# Interface edits in an antibody Fv modelled against a *Prolixibacter denitrificans* addiction module component

## The starting design

The starting design is an antibody Fv modelled against the N-terminal, largely helical region of an addiction module component from *Prolixibacter denitrificans*. The target sequence may represent only one domain of that protein.

Target: MNISLMKKIVREVDKNQIPESFLKGRTIESEADLSAVVESYRETVGTVKSVKSDEDLNKDIQEWAAKGSDK

Starting design: VH: QVQLPESGPRLVKPSETLSLTCSVSGEPITYFNVQWTWIRQHPGKGLEWIGNIDRDGDTNYSPSLKTRLTISIDTSKNQFYLRLNSATAADTAVYYCARALDVYSDDEYYPGDMLVWGQGTTVTVSS VL: DIVMTQSPLSLPVTPGEPASISCRSSQSLQDSDGDSLLDWYLQKPGQSPQLLIYLASTRESGVPDRFSGSGSGTYFTLKISRVEAEDVGVYYCMQALQYPLTFGQGTKVEIK

This is the structural model for those sequences.
């Protein structure tokens, strides 16, 4: 296993507050795979926020703090 | 914006137990892939890693401190703790808690990098 | 335990000058994939440490590109292409290969 890739995955997951449940069943074996997963999550969150703000999923997303800290 | 304030007594007598609390704010302490970490900085010296704990209560301890050291977690309070028994003057330091992201690969955990640090609390061990 | 040794321990600089700090480990920090598990931290005056570089050469998010890390195995270098006043503080390398995590002694960078 490539530790460099795994450290990048963990950082992107943390930066975007991607929940553990969203990652289940996905395979990330490259930086391109990682980018695709992050983009898929961002699209999903955009759709869900308009309908289900303040739900359990929202806790995992943590909109108020983590989005602002990433630069 | 995760914050990690440390708290506890600033003065500890020799032979007594040094006890500190790290209060995690801005996220649940049960967030995955996190190793909740204690580090200290001795006066005029560098940094020393003490140990860590994950959300399941699994720990890694510095071998030099292991016989005196307990790190514990209370997920209902969103806190984790440091206890160091039989304190001596050598335990005088600034103590930090830190948030590290950890990697599991091929049946091994790899140590994480410390991304977020508390502000630090000074503990003096003196008569 | 892996011993980390930094040089120099004190580094006075003039703003606009480059700076270079070295770090040596008592054994290789390469994992099985050839990546070196070496971090650089900066502790600015009155502040807690902050991560600058991980995996020897990867900048953490928000770290200016004037900071660069290089090296592999047992010898590593942190370079600041042009030092700014806000770059003063103590720089630490740390090995992230195995427990216990161990730091170098620190390099104090200050304006001359």
């Amino acid at each position: 296993m490539n530790i460099s890739l795994m450290k990048k995955i963990v950082r992107e997951v943390d930066k975007n507050q991607i929940p553990e449940s969203f990652l289940k069943g996905r395979t990330i074996e490259s930086e391109a795979d990682l980018s695709a997963v992050v983009e898929s999550y961002r699209e999903t969150v955009g759709t869900v926020k308009s309908v289900k703000s303040d739900e359990d999923l929202n806790k995992d997303i943590q909109e108020w703090a983590a989005k602002g800290s990433d630069k | 914006q995760v914050q990690l304030p440390e708290s506890g007594p600033r003065l500890v007598k020799p032979s007594e137990t040094l006890s500190l609390t790290c209060s995690v704010s801005g996220e649940p302490i049960t967030y995955f892939n996190v190793q909740w970490t204690w580090i200290r900085q001795h006066p005029g010296k560098g940094l020393e890693w003490i140990g860590n704990i994950d959300r399941d209560g699994d720990t890694n301890y510095s071998p030099s401190l292991k016989t005196r050291l307990t790190i514990s977690i209370d997920t209902s309070k969103n806190q984790f703790y440091l206890r160091l028994n039989s304190a001596t003057a050598a335990d005088t330091a600034v103590y930090y808690c830190a948030r590290a992201l950890d990697v599991y690969s091929d049946d091994e955990y790899y140590p994480g990098d410390m991304l977020v640090w508390g502000q630090g609390t000074t503990v003096t061990v003196s008569s | 335990d892996i011993v980390m040794t930094q040089s120099p321990l004190s580094l006075p600089v003039t703003p606009g000058e480059p700076a270079s700090i070295s770090c040596r480990s008592s054994q290789s920090l390469q994992d099985s994939d050839g990546d070196s598990l070496l971090d650089w931290y900066l502790q600015k005056p009155g502040q807690s440490p902050q991560l600058l570089i991980y995996l020897a050469s990867t900048r953490e998010s928000g770290v200016p590109d004037r900071f660069s890390g290089s090296g592999s195995g047992t010898y590593f270098t942190l370079k600041i292409s042009r030092v700014e006043a806000e770059d003063v503080g103590v720089y630490y390398c740390m090995q992230a290969l195995q427990y216990p995590l161990t730091f170098g002694q620190g390099t104090k960078v200050e304006i001359k």

Every structure and outcome here comes from comparing computed models, and none is an experimental measurement. Residues are numbered sequentially along each chain, not by an antibody numbering scheme.

Heavy-chain CDR-H3 lies along the target's first helix, with Tyr110 against target Ile3, Val103 against Met6 and Lys7, and Leu101 against Val10, Arg11 and Asp14. Heavy-chain Phe32 covers a neighboring patch formed by target Val13, Pro19, Glu20 and Leu23, while the aspartates of light-chain CDR-L1 meet target Asn2, Ile3 and Ser4.

Salt bridges join heavy-chain Asp113 to target Lys7, heavy-chain Arg99 to Asp14, heavy-chain Arg55 to Glu20, and light-chain Glu60 to Arg11. Heavy-chain Glu27 sits near the like charge of target Asp14. Each variant is built on and compared with the reference, meaning the best design up to that point.

## The charged face of the first helix

Variant 1 combines heavy-chain F32Y, R99A and D106N, and predicted binding is reduced. The model cannot place it reliably, so its new contacts are unknown. Alanine cannot replace the salt bridge from Arg99 to target Asp14, and tyrosine adds a hydroxyl where Phe32 meets a mostly nonpolar patch. Either could matter more than the change at Asp106, which only grazes target Met1.

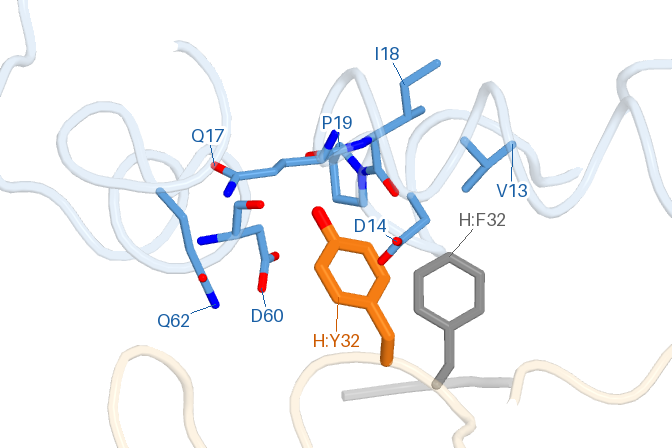
Heavy-chain F32Y is overlaid on the reference pose near target Val13, Ile18 and Pro19, with the old side chain in gray, the new one in orange and target residues in blue. Throughout, dashed lines are the polar contacts of just the one model drawn; some don't hold up in repeat predictions, and the text doesn't count them.

Variant 2 carries heavy-chain D113E and light-chain L55V, which leave predicted binding essentially unchanged. The longer glutamate keeps the salt bridge to target Lys7 and also reaches Arg11. The shorter valine, however, largely withdraws from target Ser4 and Lys7, against which Leu55 rests. The effects may offset each other or may both be small, and neither edit is kept.

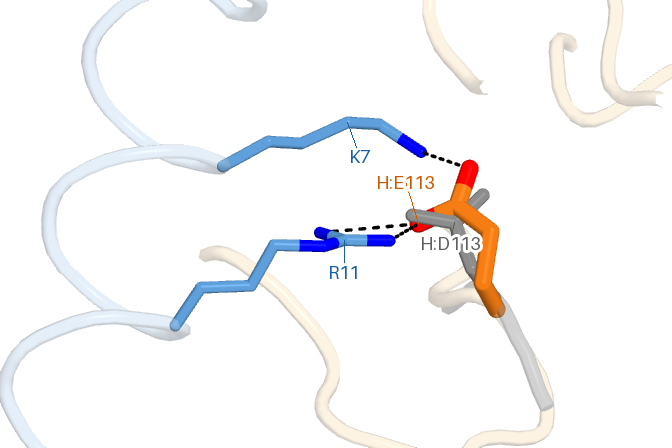
Heavy-chain D113E is shown with target Lys7 and Arg11.

In variant 3, heavy-chain R99M and Y110N make the modelled interaction much weaker. No dependable pose emerges. Methionine has much of arginine's length but no charge to pair with target Asp14, and asparagine is a small, polar substitute for the ring that lies against target Ile3. Both losses are plausible causes.

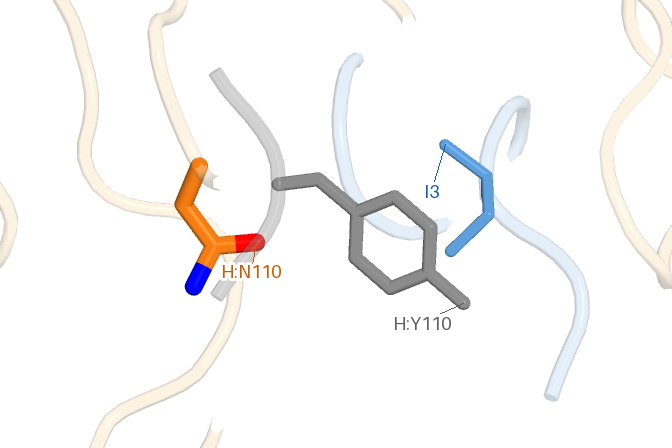
Heavy-chain Y110N is overlaid on the reference pose beside target Ile3.

Variant 4, with heavy-chain D113Y and L115N and light-chain D35L, is strongly disfavored by the calculation. Its position on the target is uncertain. The edits remove the acid paired with target Lys7, the leucine lying against Arg11, and the side chain that hydrogen-bonds to the backbone of Ser4. Their separate costs cannot be resolved.

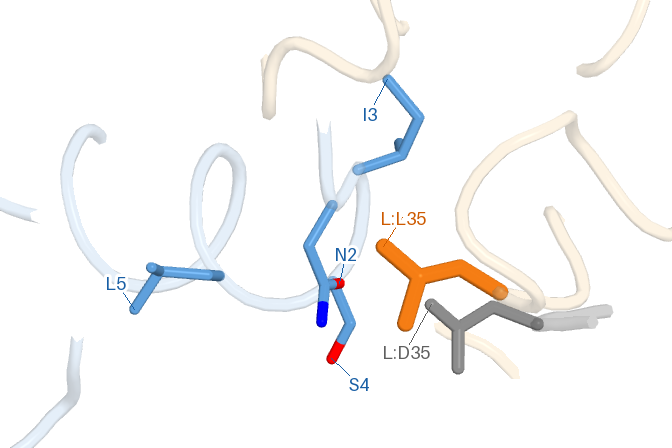
Light-chain D35L is overlaid on the reference pose near target Asn2, Ile3, Ser4 and Leu5.

Variant 5 introduces heavy-chain Y110F and L115I with light-chain Y54V, and predicted binding stays about level. Phenylalanine still rests on target Ile3, suggesting that the tyrosine hydroxyl is dispensable. Heavy-chain Ile115 and light-chain Val54 both give up close packing against target Arg11, and light-chain Asp31 loses its contact with Ile3. This packing appears to tolerate some loosening, but the edits bring no gain and are not retained.

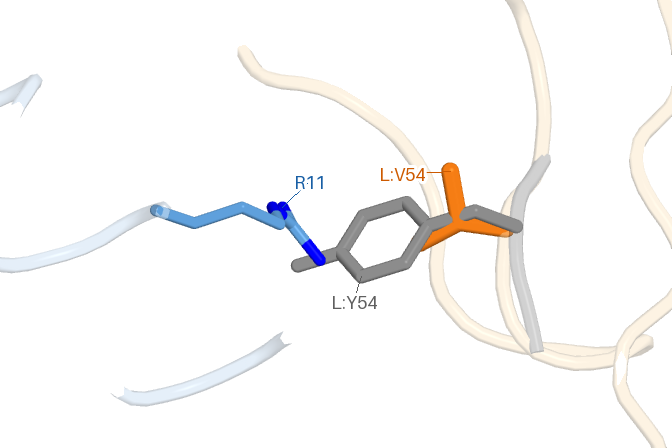
Light-chain Y54V is shown beside target Arg11.

For variant 6, heavy-chain V103P and D113T together with light-chain Y54G are expected to reduce affinity sharply. The model finds no settled arrangement. Threonine cannot form the salt bridge to target Lys7, proline may distort the loop where Val103 meets Met6 and Lys7, and glycine leaves no side chain facing Arg11. Although variant 5 tolerates valine at light-chain position 54, glycine's own effect remains unknown.

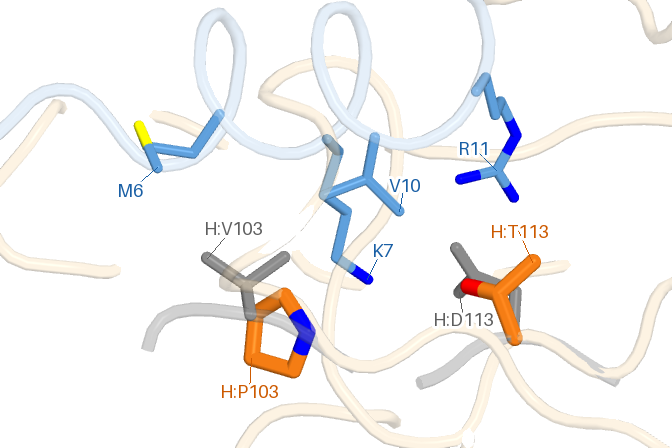
Heavy-chain V103P and D113T are overlaid on the reference pose with target Met6, Lys7, Val10 and Arg11.

Variant 7 makes the heavy-chain edits P28V, N33G and D113N, and predicted binding falls steeply. The complex cannot be modelled with confidence. In the reference, Pro28 has no stable target contact and Asn33 only brushes target Val10, whereas Asp113 pairs with Lys7. Since asparagine keeps aspartate's shape without its charge, the lost charge is the leading suspect, though the other edits could alter CDR-H1. The starting design remains the reference.

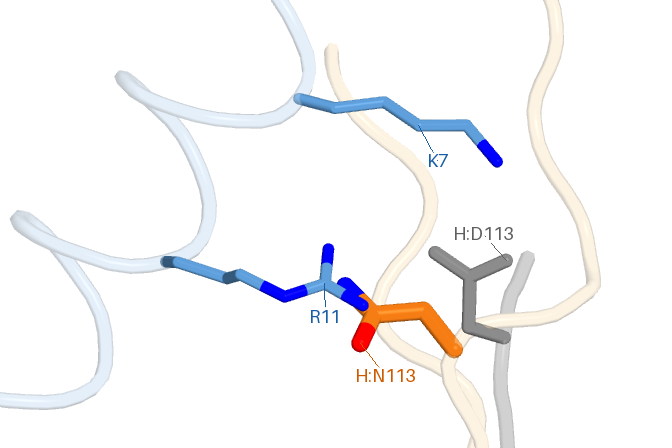
Heavy-chain D113N is overlaid on the reference pose with target Lys7 and Arg11.

## CDR-H1 and the two ends of the helix

Variant 8 brings together heavy-chain Y31R and S105V and light-chain D35N, a set predicted to boost binding. Heavy-chain Tyr31 only skims target Val13, Asp14, Gln17 and Ile18, but the long, flexible arginine donates a hydrogen bond to the Ile18 backbone. Heavy-chain Val105 trades serine's contact with target Met1 for packing against Asn2, Ile3 and Met6, a largely hydrophobic surface that suits valine. Light-chain Asn35 stays on target Ser4, hydrogen-bonding to its side chain instead of its backbone. Credit cannot be divided among the edits, and all three pass into the new reference.

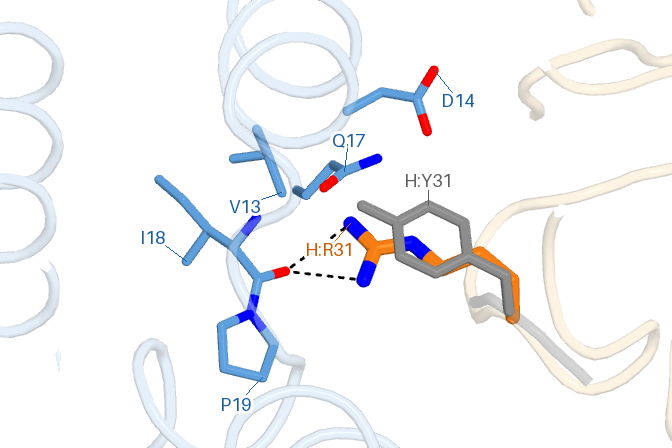
Heavy-chain Y31R is shown with target Val13, Asp14, Gln17, Ile18 and Pro19.

With heavy-chain R31L, L101M and D102G in variant 9, the modelled interaction gets weaker. Leucine cannot make arginine's hydrogen bond to target Ile18 and instead contacts Asn58 in a shifted pose. Met101 preserves the packing against target Val10 and Asp14, while Gly102 loses a marginal contact with Val10.

Light-chain Ser61 gains a hydrogen bond to target Lys15. Meanwhile, heavy-chain Phe32 leaves target Pro19, light-chain Leu37 leaves Lys7, and light-chain Asp33 loses its hydrogen bond to Asn2. The lost arginine or the more flexible glycine could underlie this rearrangement.

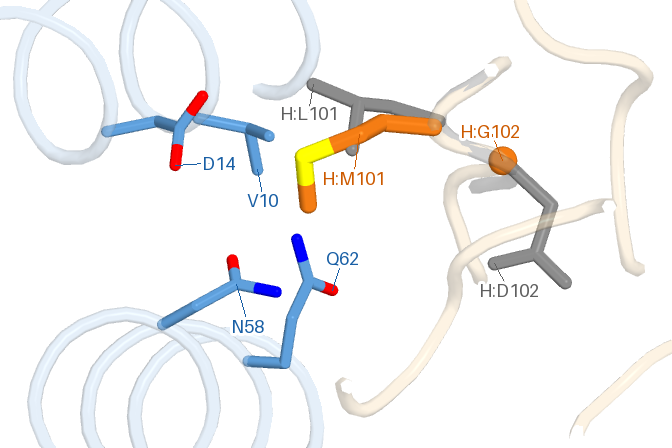
Heavy-chain L101M and D102G are shown with target Val10, Asp14, Asn58 and Gln62.

Variant 10 pairs heavy-chain R31K and D113N with light-chain D31W, and is predicted to diminish binding greatly. Lysine forms a salt bridge with target Asp14 in place of the hydrogen bond to Ile18. Asn113 scarcely reaches target Lys7, whereas Asp113 in this reference bridges both Lys7 and Arg11. The tryptophan rests on target Ile3 but forfeits aspartate's hydrogen bonds to Ser4.

The pose shifts, and heavy-chain Phe32 comes away from target Val13, Pro19 and Glu20. New contacts from light-chain Thr58 to target Lys8 and from light-chain Ser61 to Lys15 evidently do not compensate. The result again suggests a need for an acid at heavy-chain position 113, and variant 8 remains the reference.

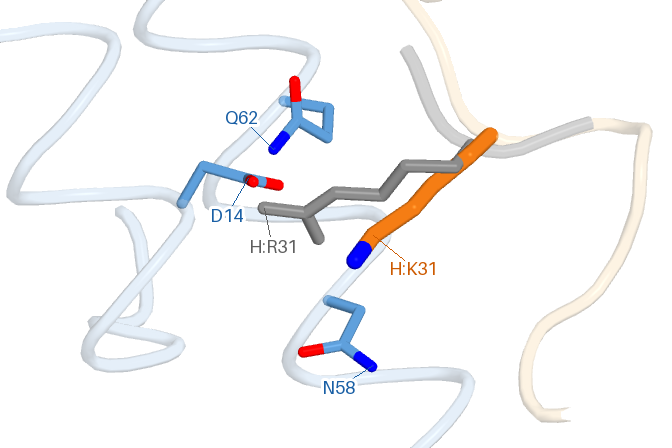
Heavy-chain R31K is shown with target Asp14, Asn58 and Gln62.

## CDR-H3 and the light-chain rim

Variant 11 has heavy-chain Y104H and light-chain D33S, with no appreciable change in predicted binding. Histidine, like tyrosine, lies just at the edge of target Met6. Serine keeps contact with target Asn2 but drops aspartate's hydrogen bond to it, which suggests that this bond contributes little. The reference is unchanged.

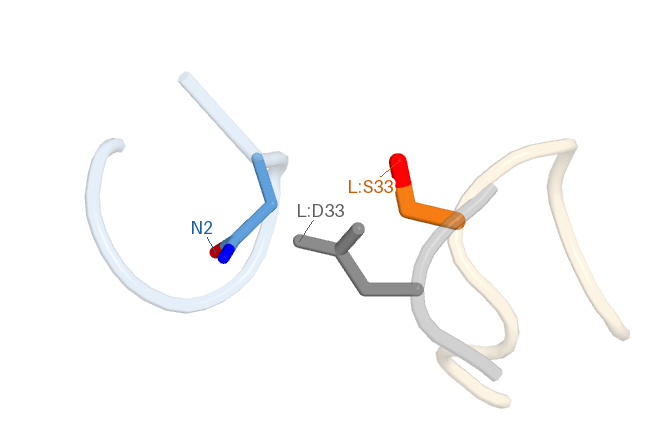
Light-chain D33S is shown beside target Asn2.

Variant 12 contains heavy-chain Y104T and P111V, and is favored by the calculation. The contacts at the edited sites do not explain this: Thr104 remains marginal to target Met6, and Val111 loses the backbone hydrogen bond that Pro111 makes to Lys7. Light-chain Asn35 also loses its hydrogen bond to target Ser4.

The gains appear in CDR-H1, where heavy-chain Arg31 adds a salt bridge to target Asp14 and a hydrogen bond to the Val13 backbone, and heavy-chain Asn33 settles against Val10. A reshaped CDR-H3 may let the neighboring loop sit closer. Both edits are carried forward.

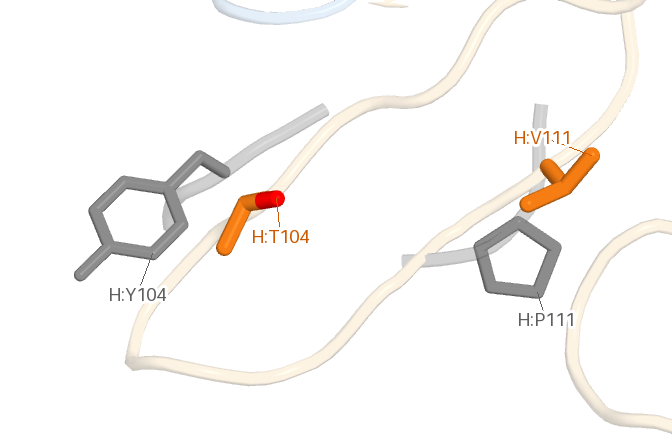
Heavy-chain Y104T and P111V are shown, with no target residue near enough to be drawn.

In variant 13, heavy-chain D54N and M114F and light-chain D31H are expected to enhance affinity. Neither heavy-chain position touches the target consistently, before or after, so any contribution from them is probably indirect. Light-chain His31 contacts target Ile3 as aspartate does, but offers a ring and less negative charge beside that hydrophobic side chain. Nearby light-chain Asp33 gains packing against Ile3 and a hydrogen bond to its backbone. A closer fit here may explain the result, although no edit is isolated. This variant becomes the reference.

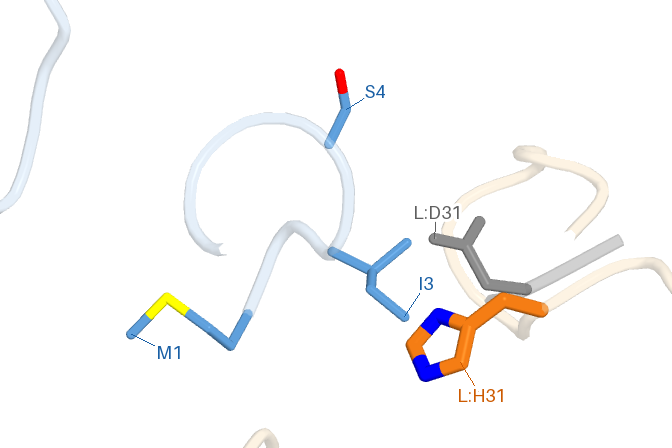
Light-chain D31H is shown with target Met1, Ile3 and Ser4.

Variant 14 applies light-chain D33E and N35S, and the modelled interaction is about as strong as before. The longer glutamate stays on target Asn2 but loses both the packing and the backbone hydrogen bond at Ile3. The smaller serine only grazes Ile3 and Ser4, and heavy-chain Arg31 loses contact with target Gln17. These losses do not account for the neutral result, though the loop may simply tolerate different polar residues. Neither edit is adopted.

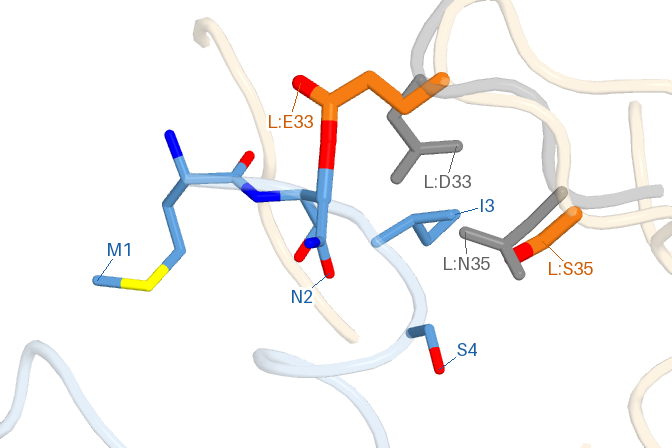
Light-chain D33E and N35S are shown with target Met1, Asn2, Ile3 and Ser4.

Variant 15 combines heavy-chain R99H and light-chain L55Y, and predicted binding is greatly reduced. The model gives no trustworthy placement. Histidine is shorter than arginine and mostly neutral, making it a poor partner for target Asp14. Tyrosine may also be too bulky where Leu55 fits against target Ser4 and Lys7. The reference stays as it is.

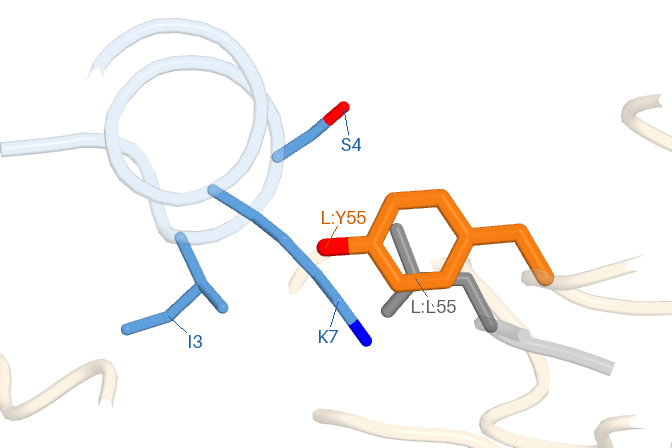
Light-chain L55Y is shown with target Ile3, Ser4 and Lys7.

## The final design and the target's preferences

The best design overall is variant 13. It carries heavy-chain Y31R, D54N, Y104T, S105V, P111V and M114F, and light-chain D31H and D35N. Its predicted binding is far better than that of the starting design, although the modelled interface is only moderately confident.

Final design: VH: QVQLPESGPRLVKPSETLSLTCSVSGEPITRFNVQWTWIRQHPGKGLEWIGNINRDGDTNYSPSLKTRLTISIDTSKNQFYLRLNSATAADTAVYYCARALDVTVDDEYYVGDFLVWGQGTTVTVSS VL: DIVMTQSPLSLPVTPGEPASISCRSSQSLQHSDGNSLLDWYLQKPGQSPQLLIYLASTRESGVPDRFSGSGSGTYFTLKISRVEAEDVGVYYCMQALQYPLTFGQGTKVEIK

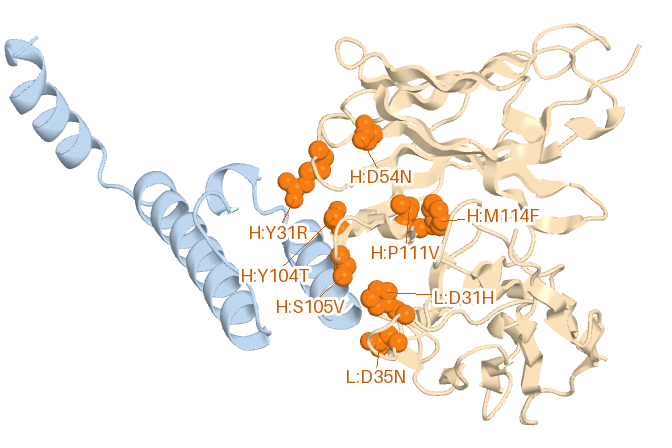
The final complex is shown with the target in pale blue, the binder in pale orange and side chains that differ from the start as orange spheres.

The predictions favor complementary charges along the first helix: aspartate or glutamate at heavy-chain position 113 for target Lys7 and Arg11, and arginine at heavy-chain position 99 for Asp14. Every variant that gives up either charge is disfavored, though always alongside other edits. Arginine is also preferred at heavy-chain position 31, where it reaches both Asp14 and the nearby target backbone. The salt bridges from heavy-chain Arg55 to target Glu20 and from light-chain Glu60 to Arg11 persist but are untested.

Around these charges, the models favor hydrophobic cover. Heavy-chain Phe32 lies over target Val13, Pro19 and Leu23, and heavy-chain Leu101, Val103 and Val105 follow the surface from Val10 back to Ile3. Tyrosine or phenylalanine at heavy-chain position 110 suits Ile3, while light-chain positions 33 and 35 accept several polar side chains.

The calculations argue chiefly against neutralizing heavy-chain position 99 or 113, and against combinations that pull Phe32 off its patch. More tentatively, they disfavor a small polar residue at heavy-chain position 110, proline at heavy-chain position 103, and tryptophan, leucine, glycine and tyrosine at light-chain positions 31, 35, 54 and 55, respectively. Each of these appears only together with a lost salt-bridging charge, so its own cost is uncertain.